Designing a minibinder for the cyanophage Pam3 plug protein gp18

The binder covers a stretch of beta strands and neighboring loops on gp18, the baseplate plug protein of cyanophage Pam3. This surface mixes aromatic rings with smaller side chains and has arginines at its edges. The binder, 72 residues long, lays two helices across it. All structures and binding outcomes here are computed predictions, with no affinity measurements behind them.

Target sequence: MANTTERTVVRTFDFELSGYPDETFRVVLDSVTYELRFMWNERDDSWFMSLGDVGAQRPTITSKLTCYSDILAPYRYLDNVPDGNLYLWPLGDIRTRAGRFNIGPLKGIQMTYSSLIEDVEEIE

Starting binder: NEELAQLLAKLKYAEKQAEDYLAEMEEEAEEEGEESEEEEGMFGDIEDFLRFLRSLIKRLERQLEEEEEENQ

Folding the sequences together gives this model.
Amino acid sequence: MANTTERTVVRTFDFELSGYPDETFRVVLDSVTYELRFMWNERDDSWFMSLGDVGAQRPTITSKLTCYSDILAPYRYLDNVPDGNLYLWPLGDIRTRAGRFNIGPLKGIQMTYSSLIEDVEEIE
Amino acid sequence: NEELAQLLAKLKYAEKQAEDYLAEMEEEAEEEGEESEEEEGMFGDIEDFLRFLRSLIKRLERQLEEEEEENQ
Repeated sequence: MANTTERTVVRTFDFELSGYPDETFRVVLDSVTYELRFMWNERDDSWFMSLGDVGAQRPTITSKLTCYSDILAPYRYLDNVPDGNLYLWPLGDIRTRAGRFNIGPLKGIQMTYSSLIEDVEEIE
Repeated sequence: NEELAQLLAKLKYAEKQAEDYLAEMEEEAEEEGEESEEEEGMFGDIEDFLRFLRSLIKRLERQLEEEEEENQ
């Protein structure tokens, strides 16, 4: 017999943005694999992130990366967007903005995904 | 779980930093008058983030307590 519980899962992404103007990573969010593409916009001095299905010709969303805002919230109405919250946040000075070379698990700005999931536990 | 405890420490540090920033900006506004639109926008973003962060911390602390109870 199985029990179902709800819990919050938080994942800090383990890749670093190297500063190359166009990088792509694969991540697993809520058991679904997505492709994240990060594009540096020299004129705007900011990162843009695309999220989509692995191998898709076009991303589901493209959004500018800013700290403290839920990057996915404006796109909840779309079918292929993860249900959780995606934030960038600095570990040090609160005024730090997302820059070309400062995002990553060993750097000053963390990217974190959080979601609520149901766990199924077997009763022994 | 040590990993959950480490995450909580990072989140609580971010909570304190956000609280200090908001208090500082309120004090500066009283001394200097109105802030620029960009600073006002960042203030609002950080308020929203702080609200989310407090909710997240509360949920994770509850989970840590439940995991510790299960291990006893």

Each variant is made from the current lead, initially the starting binder, and compared with it.

What happens on changing the binder's phenylalanine 52 to tyrosine? The original ring, on the second helix, lies against target Asn85 and Tyr87. Predicted binding is essentially unchanged, and the lead stays. Tyrosine keeps both contacts and hydrogen bonds to target Ser114. Elsewhere, binder Lys10 gains a hydrogen bond to target Gln110 while binder Glu24 loses its salt bridge to target Arg95, so gains and losses may cancel.

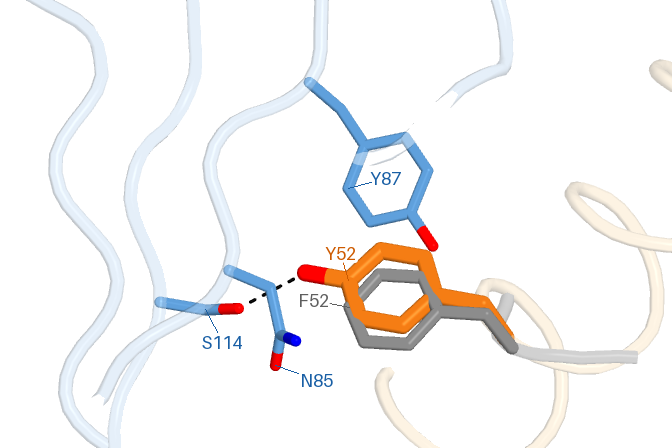
Phenylalanine 52 to tyrosine beside target Asn85, Tyr87 and Ser114, with the old side chain gray, the new one orange and target residues blue. Each close-up shows one of several predicted models, with close polar atoms joined by dashes; some don't hold up in repeat predictions, and the text doesn't count them.

How does the binder take lysine 10 to proline, phenylalanine 49 to leucine and phenylalanine 52 to histidine together? Lys10, on the first helix, grazes target Trp89 and Gln110; Phe49 sits against Tyr68, Tyr87 and Trp89; Phe52 meets Asn85 and Tyr87. The combination is predicted to diminish binding sharply, with no reliable placement on the target. Proline may disrupt the helix and the other mutations weaken aromatic packing, but their effects cannot be separated.

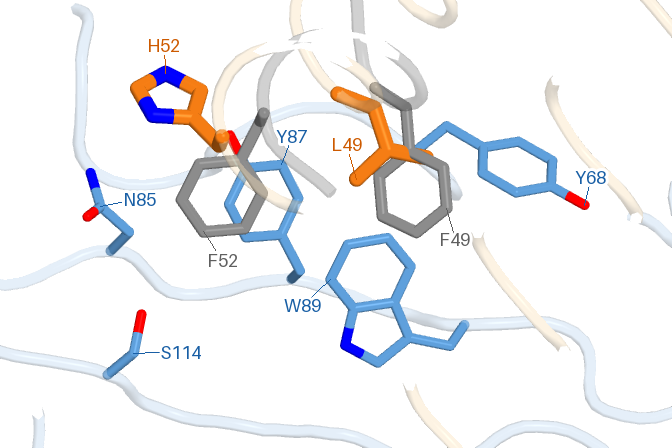
Phenylalanine 49 to leucine and phenylalanine 52 to histidine, with target Tyr68, Tyr87 and Trp89.

What about alanine 18 to lysine, leucine 56 to glutamate and arginine 59 to lysine? Binder Ala18 brushes target Ile94, Leu56 rests on Val10, and Arg59 just reaches Thr8. This variant is expected to hurt binding badly, and its position on the target is uncertain. Putting a charge against nonpolar Val10 is a plausible cause, though the two lysines could contribute.

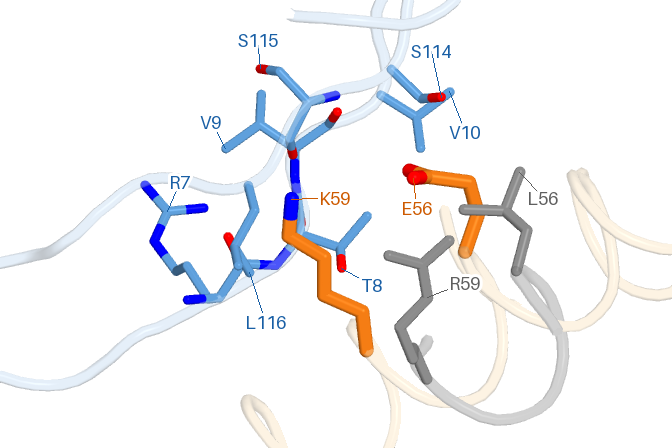
Leucine 56 to glutamate and arginine 59 to lysine near target Thr8 and Val10, overlaid on the earlier design's pose.

What follows from leucine 7 to tyrosine alone? This leucine, early in the binder's first helix, contacts target Val10. The mutation is computed to be unfavorable and leaves no dependable model of the complex. A long, rigid ring with a polar tip may fit poorly where leucine meets the strand.

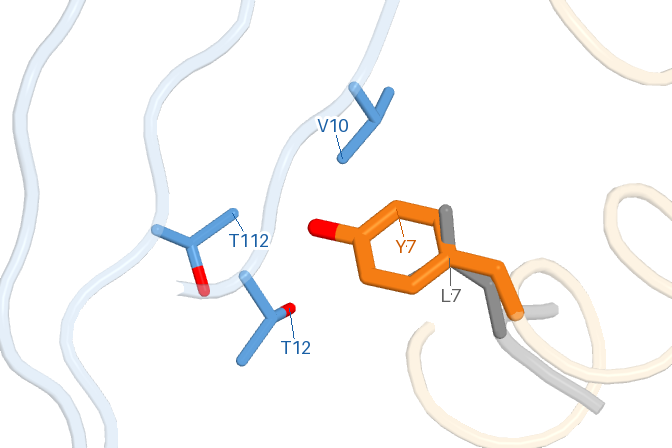
Leucine 7 to tyrosine, with target Val10, Thr12 and Thr112.

How do phenylalanine 49 to leucine, leucine 56 to isoleucine and glutamate 70 to leucine fare? Binder Phe49 touches target Tyr68, Tyr87 and Trp89, Leu56 touches Val10, and Glu70 has no lasting partner. Together they are computed to be strongly unfavorable, and the binder finds no clear docking position. Both variants with Leu49 fare poorly, suggesting that the aromatic cluster needs a ring here, although neither isolates that mutation.

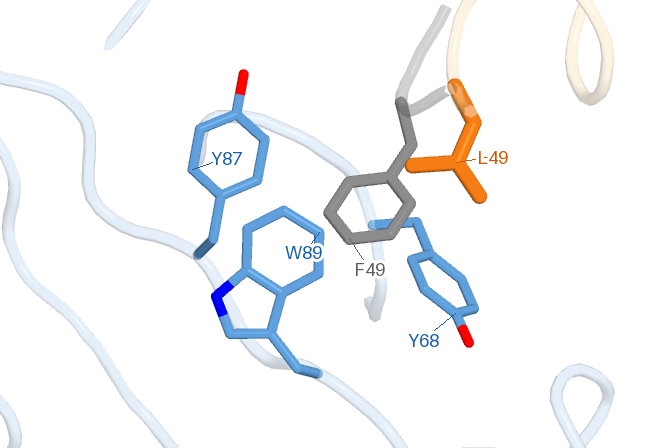
Phenylalanine 49 to leucine among target Tyr68, Tyr87 and Trp89.

What does phenylalanine 52 to tryptophan do? The binder's phenylalanine contacts target Asn85 and Tyr87. This mutation is predicted to boost binding, and the variant becomes the current lead. Trp52 settles against Tyr87, while binder Lys10 hydrogen bonds to target Gln110 and the Pro105 backbone; the salt bridge from Glu24 to target Arg95 disappears. Since tyrosine made little difference, the broader indole surface may be what matters.

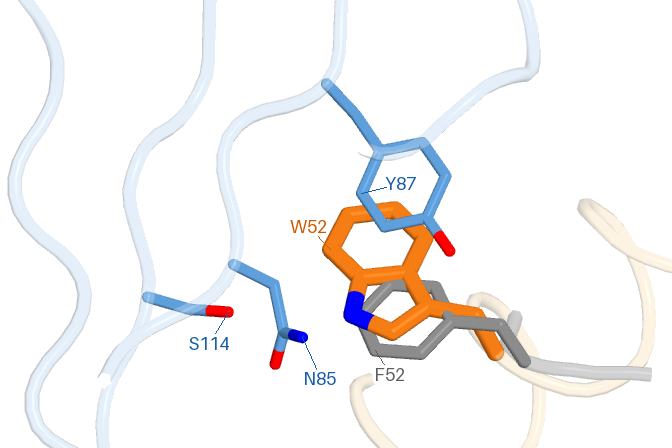
Phenylalanine 52 to tryptophan, with target Asn85, Tyr87 and Ser114.

What comes of leucine 11 to glutamine with leucine 60 to methionine? Binder Leu11 leans on target Trp89, and Leu60 covers Thr8 and Val10. The pair is expected to hurt binding severely, and no trustworthy arrangement emerges. A polar amide may be a poor partner for the face of Trp89, and flexible methionine may cover the strand less snugly. Either could be responsible.

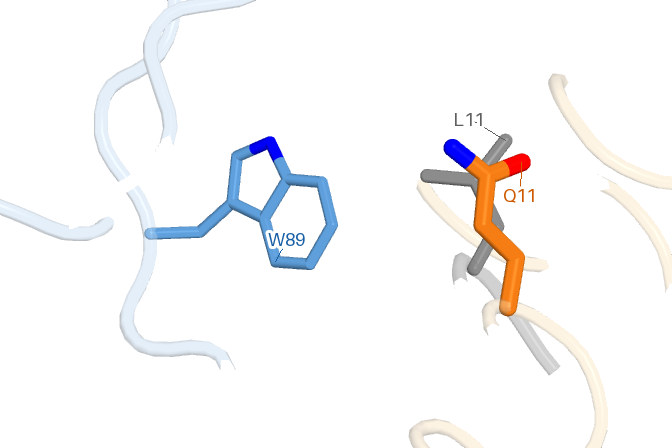
Leucine 11 to glutamine beside target Trp89, overlaid on the earlier design's pose.

And glutamate 27 to arginine with glutamine 63 to leucine? Binder Glu27 has no persistent target contact, and Gln63 only skims target Thr8 in the current lead. These mutations are expected to help, and both are carried forward. Arg27 also stays clear of the target, and Leu63 lightly touches Val10. Binder Leu7 now reaches target Trp89, and Lys10 lies closer against Trp89 and Gln110. The benefit may be indirect, since the mutated residues' own contacts explain little.

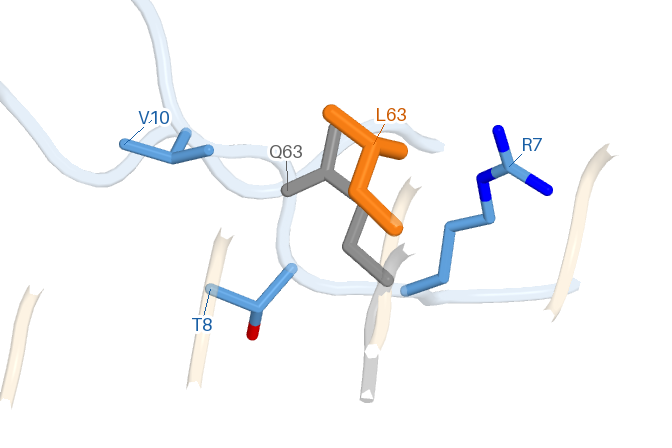
Glutamine 63 to leucine near target Arg7, Thr8 and Val10.

What is the effect of lysine 10 to alanine plus isoleucine 46 to valine? Binder Lys10 now runs along target Trp89, Leu91 and Gln110, hydrogen bonding to Gln110 and the Pro105 backbone. Ile46 contacts target Tyr68. Predicted binding diminishes greatly, and the binder cannot be placed with confidence. Alanine offers neither lysine's reach nor its hydrogen-bonding tip, making it the likelier cause.

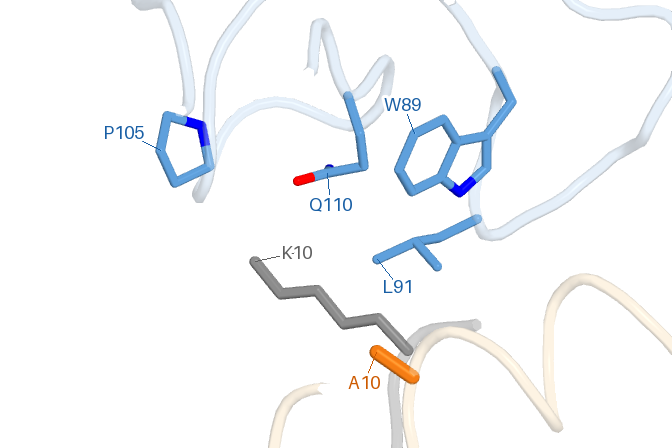
Lysine 10 to alanine, with target Trp89, Leu91, Pro105 and Gln110.

Where do alanine 18 to serine, methionine 42 to leucine and isoleucine 46 to valine take the design? Binder Ala18 grazes target Ile94, Met42 lies against Arg95, and Ile46 meets Tyr68. The set is computed to be favorable and becomes the current lead. Ser18 still grazes Ile94, while Leu42 joins Val46 against Tyr68. Binder Glu39 gains a salt bridge to target Arg95, although Tyr21 loses touch with Arg95 and Glu70 loses a bridge to target Arg7. Nonpolar cover for Tyr68 and a charged partner for Arg95 may explain the gain. Valine's acceptance here also points toward Ala10 as the previous variant's problem.

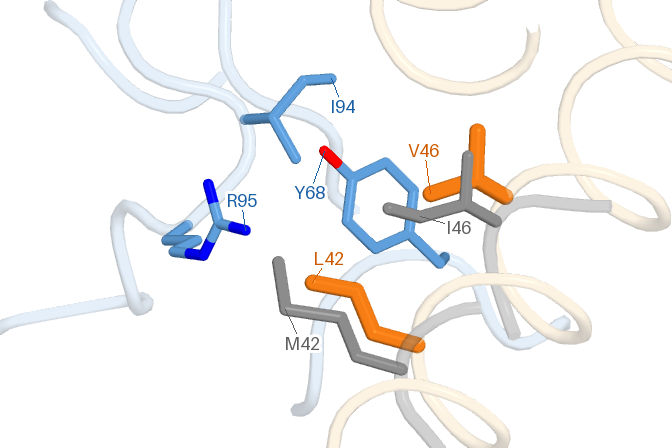
Methionine 42 to leucine and isoleucine 46 to valine, with target Tyr68, Ile94 and Arg95.

How does the lead respond to glutamine 17 to leucine, glycine 41 to glutamate and aspartate 48 to glycine? Binder Gln17 lightly contacts target Leu91, Gly92 and Ile94; the other two have no stable partners. The computed effect is neutral, so none is kept. Leu17 rests against Gly92, positions 41 and 48 remain unengaged, and binder Glu70 approaches the similarly charged target Glu121. These peripheral changes seem to matter little, or to offset one another.

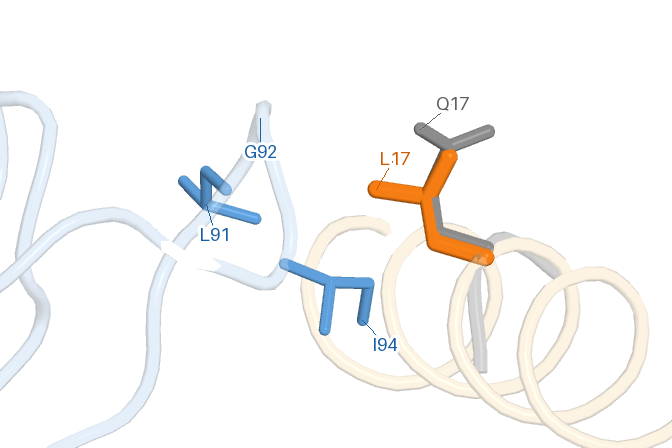
Glutamine 17 to leucine near target Leu91, Gly92 and Ile94.

What happens with aspartate 45 to asparagine? The binder's aspartate sits against target Tyr68. This is expected neither to help nor to hurt, and the lead stands. Asn45 touches Tyr68 more faintly, and binder Leu7 loses contact with target Trp89. The negative charge at position 45 appears dispensable.

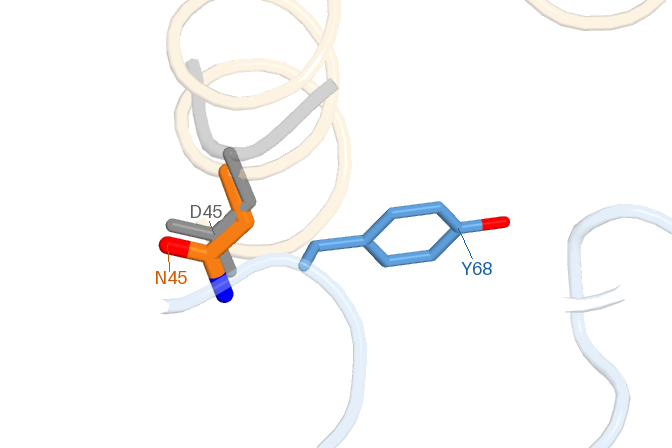
Aspartate 45 to asparagine beside target Tyr68.

What about tyrosine 21 to phenylalanine with glutamate 39 to aspartate? Binder Tyr21 covers target Ile94, and Glu39 pairs with Arg95. Predicted binding stays about level, and the lead is retained. Both interactions survive, binder Leu42 adds a contact with Arg95, and Glu70 nears target Glu121. A ring and an acid seem sufficient here, with the hydroxyl and exact side-chain length less important.

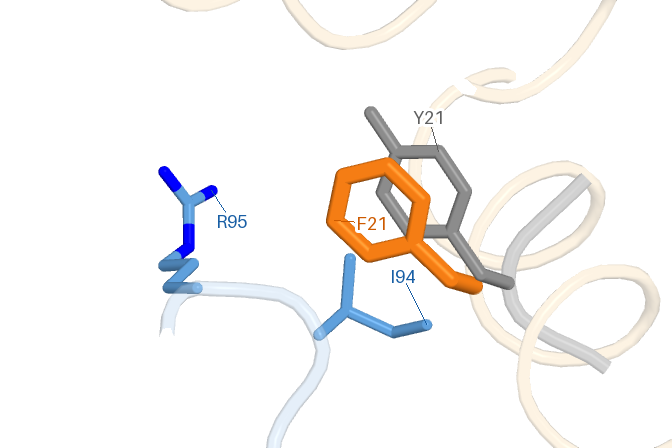
Tyrosine 21 to phenylalanine, with target Ile94 and Arg95.

How do aspartate 45 to tyrosine and tryptophan 52 to serine play out? Binder Asp45 contacts target Tyr68. In the current lead, Trp52 spans target Asn85, Tyr87 and Trp89 and hydrogen bonds to Ser114. The pair is computed to be highly unfavorable, with no settled binding geometry. Serine probably leaves much of the indole's space empty, though Tyr45 might also crowd Tyr68.

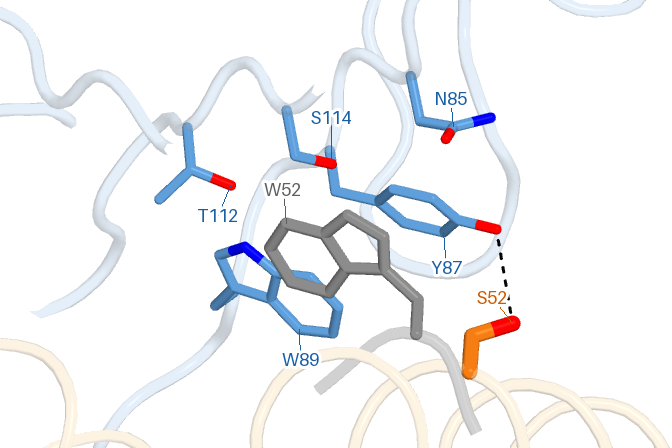
Tryptophan 52 to serine, with target Asn85, Tyr87, Trp89 and Ser114.

What does leucine 60 to phenylalanine bring? The binder's leucine rests on target Val10. This single mutation is predicted to diminish binding substantially. Phe60 touches both Val10 and Thr12, and binder Gln17 gains contact with target Gly92. However, binder Leu56 moves from target Ser114 to Val10, and Leu7 loses target Trp89. The bulkier ring may unsettle its neighbors, so reaching more of the target need not mean a better fit.

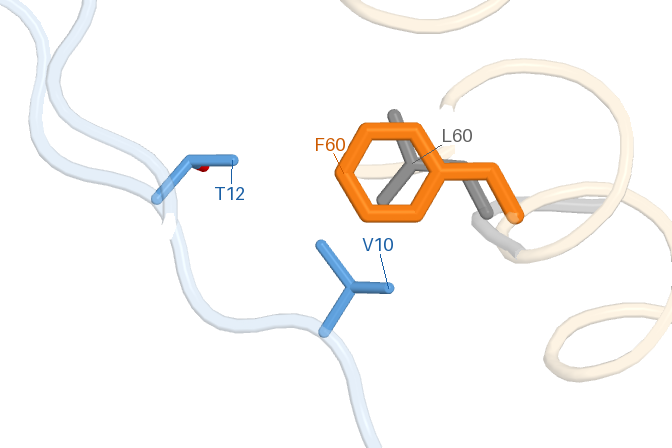
Leucine 60 to phenylalanine beside target Val10 and Thr12.

What results from lysine 10 to aspartate, glutamine 17 to asparagine and serine 18 to glycine? Binder Lys10 contacts target Trp89 and Leu91 and hydrogen bonds to Pro105 and Gln110. Gln17 skims Leu91, Gly92 and Ile94, and Ser18 brushes Ile94. The variant is expected to hurt binding considerably. The binder shifts, leaving Asp10 and Gly18 without steady partners, while Asn17 touches Ile94 and hydrogen bonds to the Gly92 backbone. Binder Leu7 loses target Thr12 and Trp89, Tyr21 reaches target Tyr68, and Glu24 replaces Glu39 opposite target Arg95. Losing the lysine's anchoring is a likely cause, and glycine may also loosen the helix.

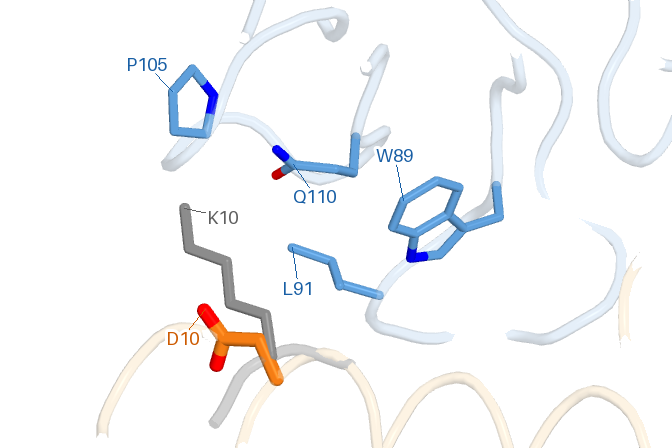
Lysine 10 to aspartate, with target Trp89, Leu91, Pro105 and Gln110.

The best design overall carries alanine 18 to serine, glutamate 27 to arginine, methionine 42 to leucine, isoleucine 46 to valine, phenylalanine 52 to tryptophan and glutamine 63 to leucine. It is predicted to bind far better than the start, with a confidently modelled interface.

Final binder: NEELAQLLAKLKYAEKQSEDYLAEMEREAEEEGEESEEEEGLFGDVEDFLRWLRSLIKRLERLLEEEEEENQ

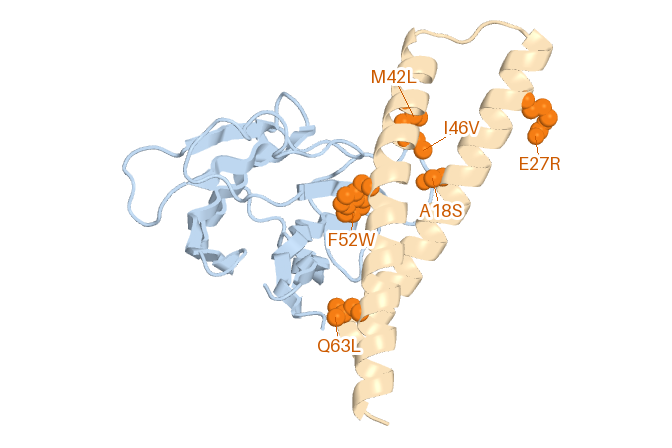
The whole final complex, with the target pale blue, the binder pale orange and side chains that differ from the start as orange spheres.

The predictions favor a binder that covers target Tyr68, Tyr87 and Trp89 with rings and aliphatic side chains: phenylalanine at 49, tryptophan at 52, leucine at 11 and 42, and valine at 46. Of these, only Trp52 is supported by a single mutation. Lysine suits position 10, apparently by combining a long nonpolar stem with hydrogen bonds to target Pro105 and Gln110. Along the target's Val10 and Thr12 strand and nearby Ser114, leucines suit binder positions 7, 56 and 60. At the edges, the models keep a ring at 21 against target Ile94 and acids at 39 and 66 opposite target Arg95 and Arg7.

The predictions argue most directly against aromatic bulk at binder positions 7 and 60. With less certainty, because the mutations came in groups, they also discourage replacing Lys10, shrinking the rings at 49 or 52, and putting polar or charged side chains at 11 or 56.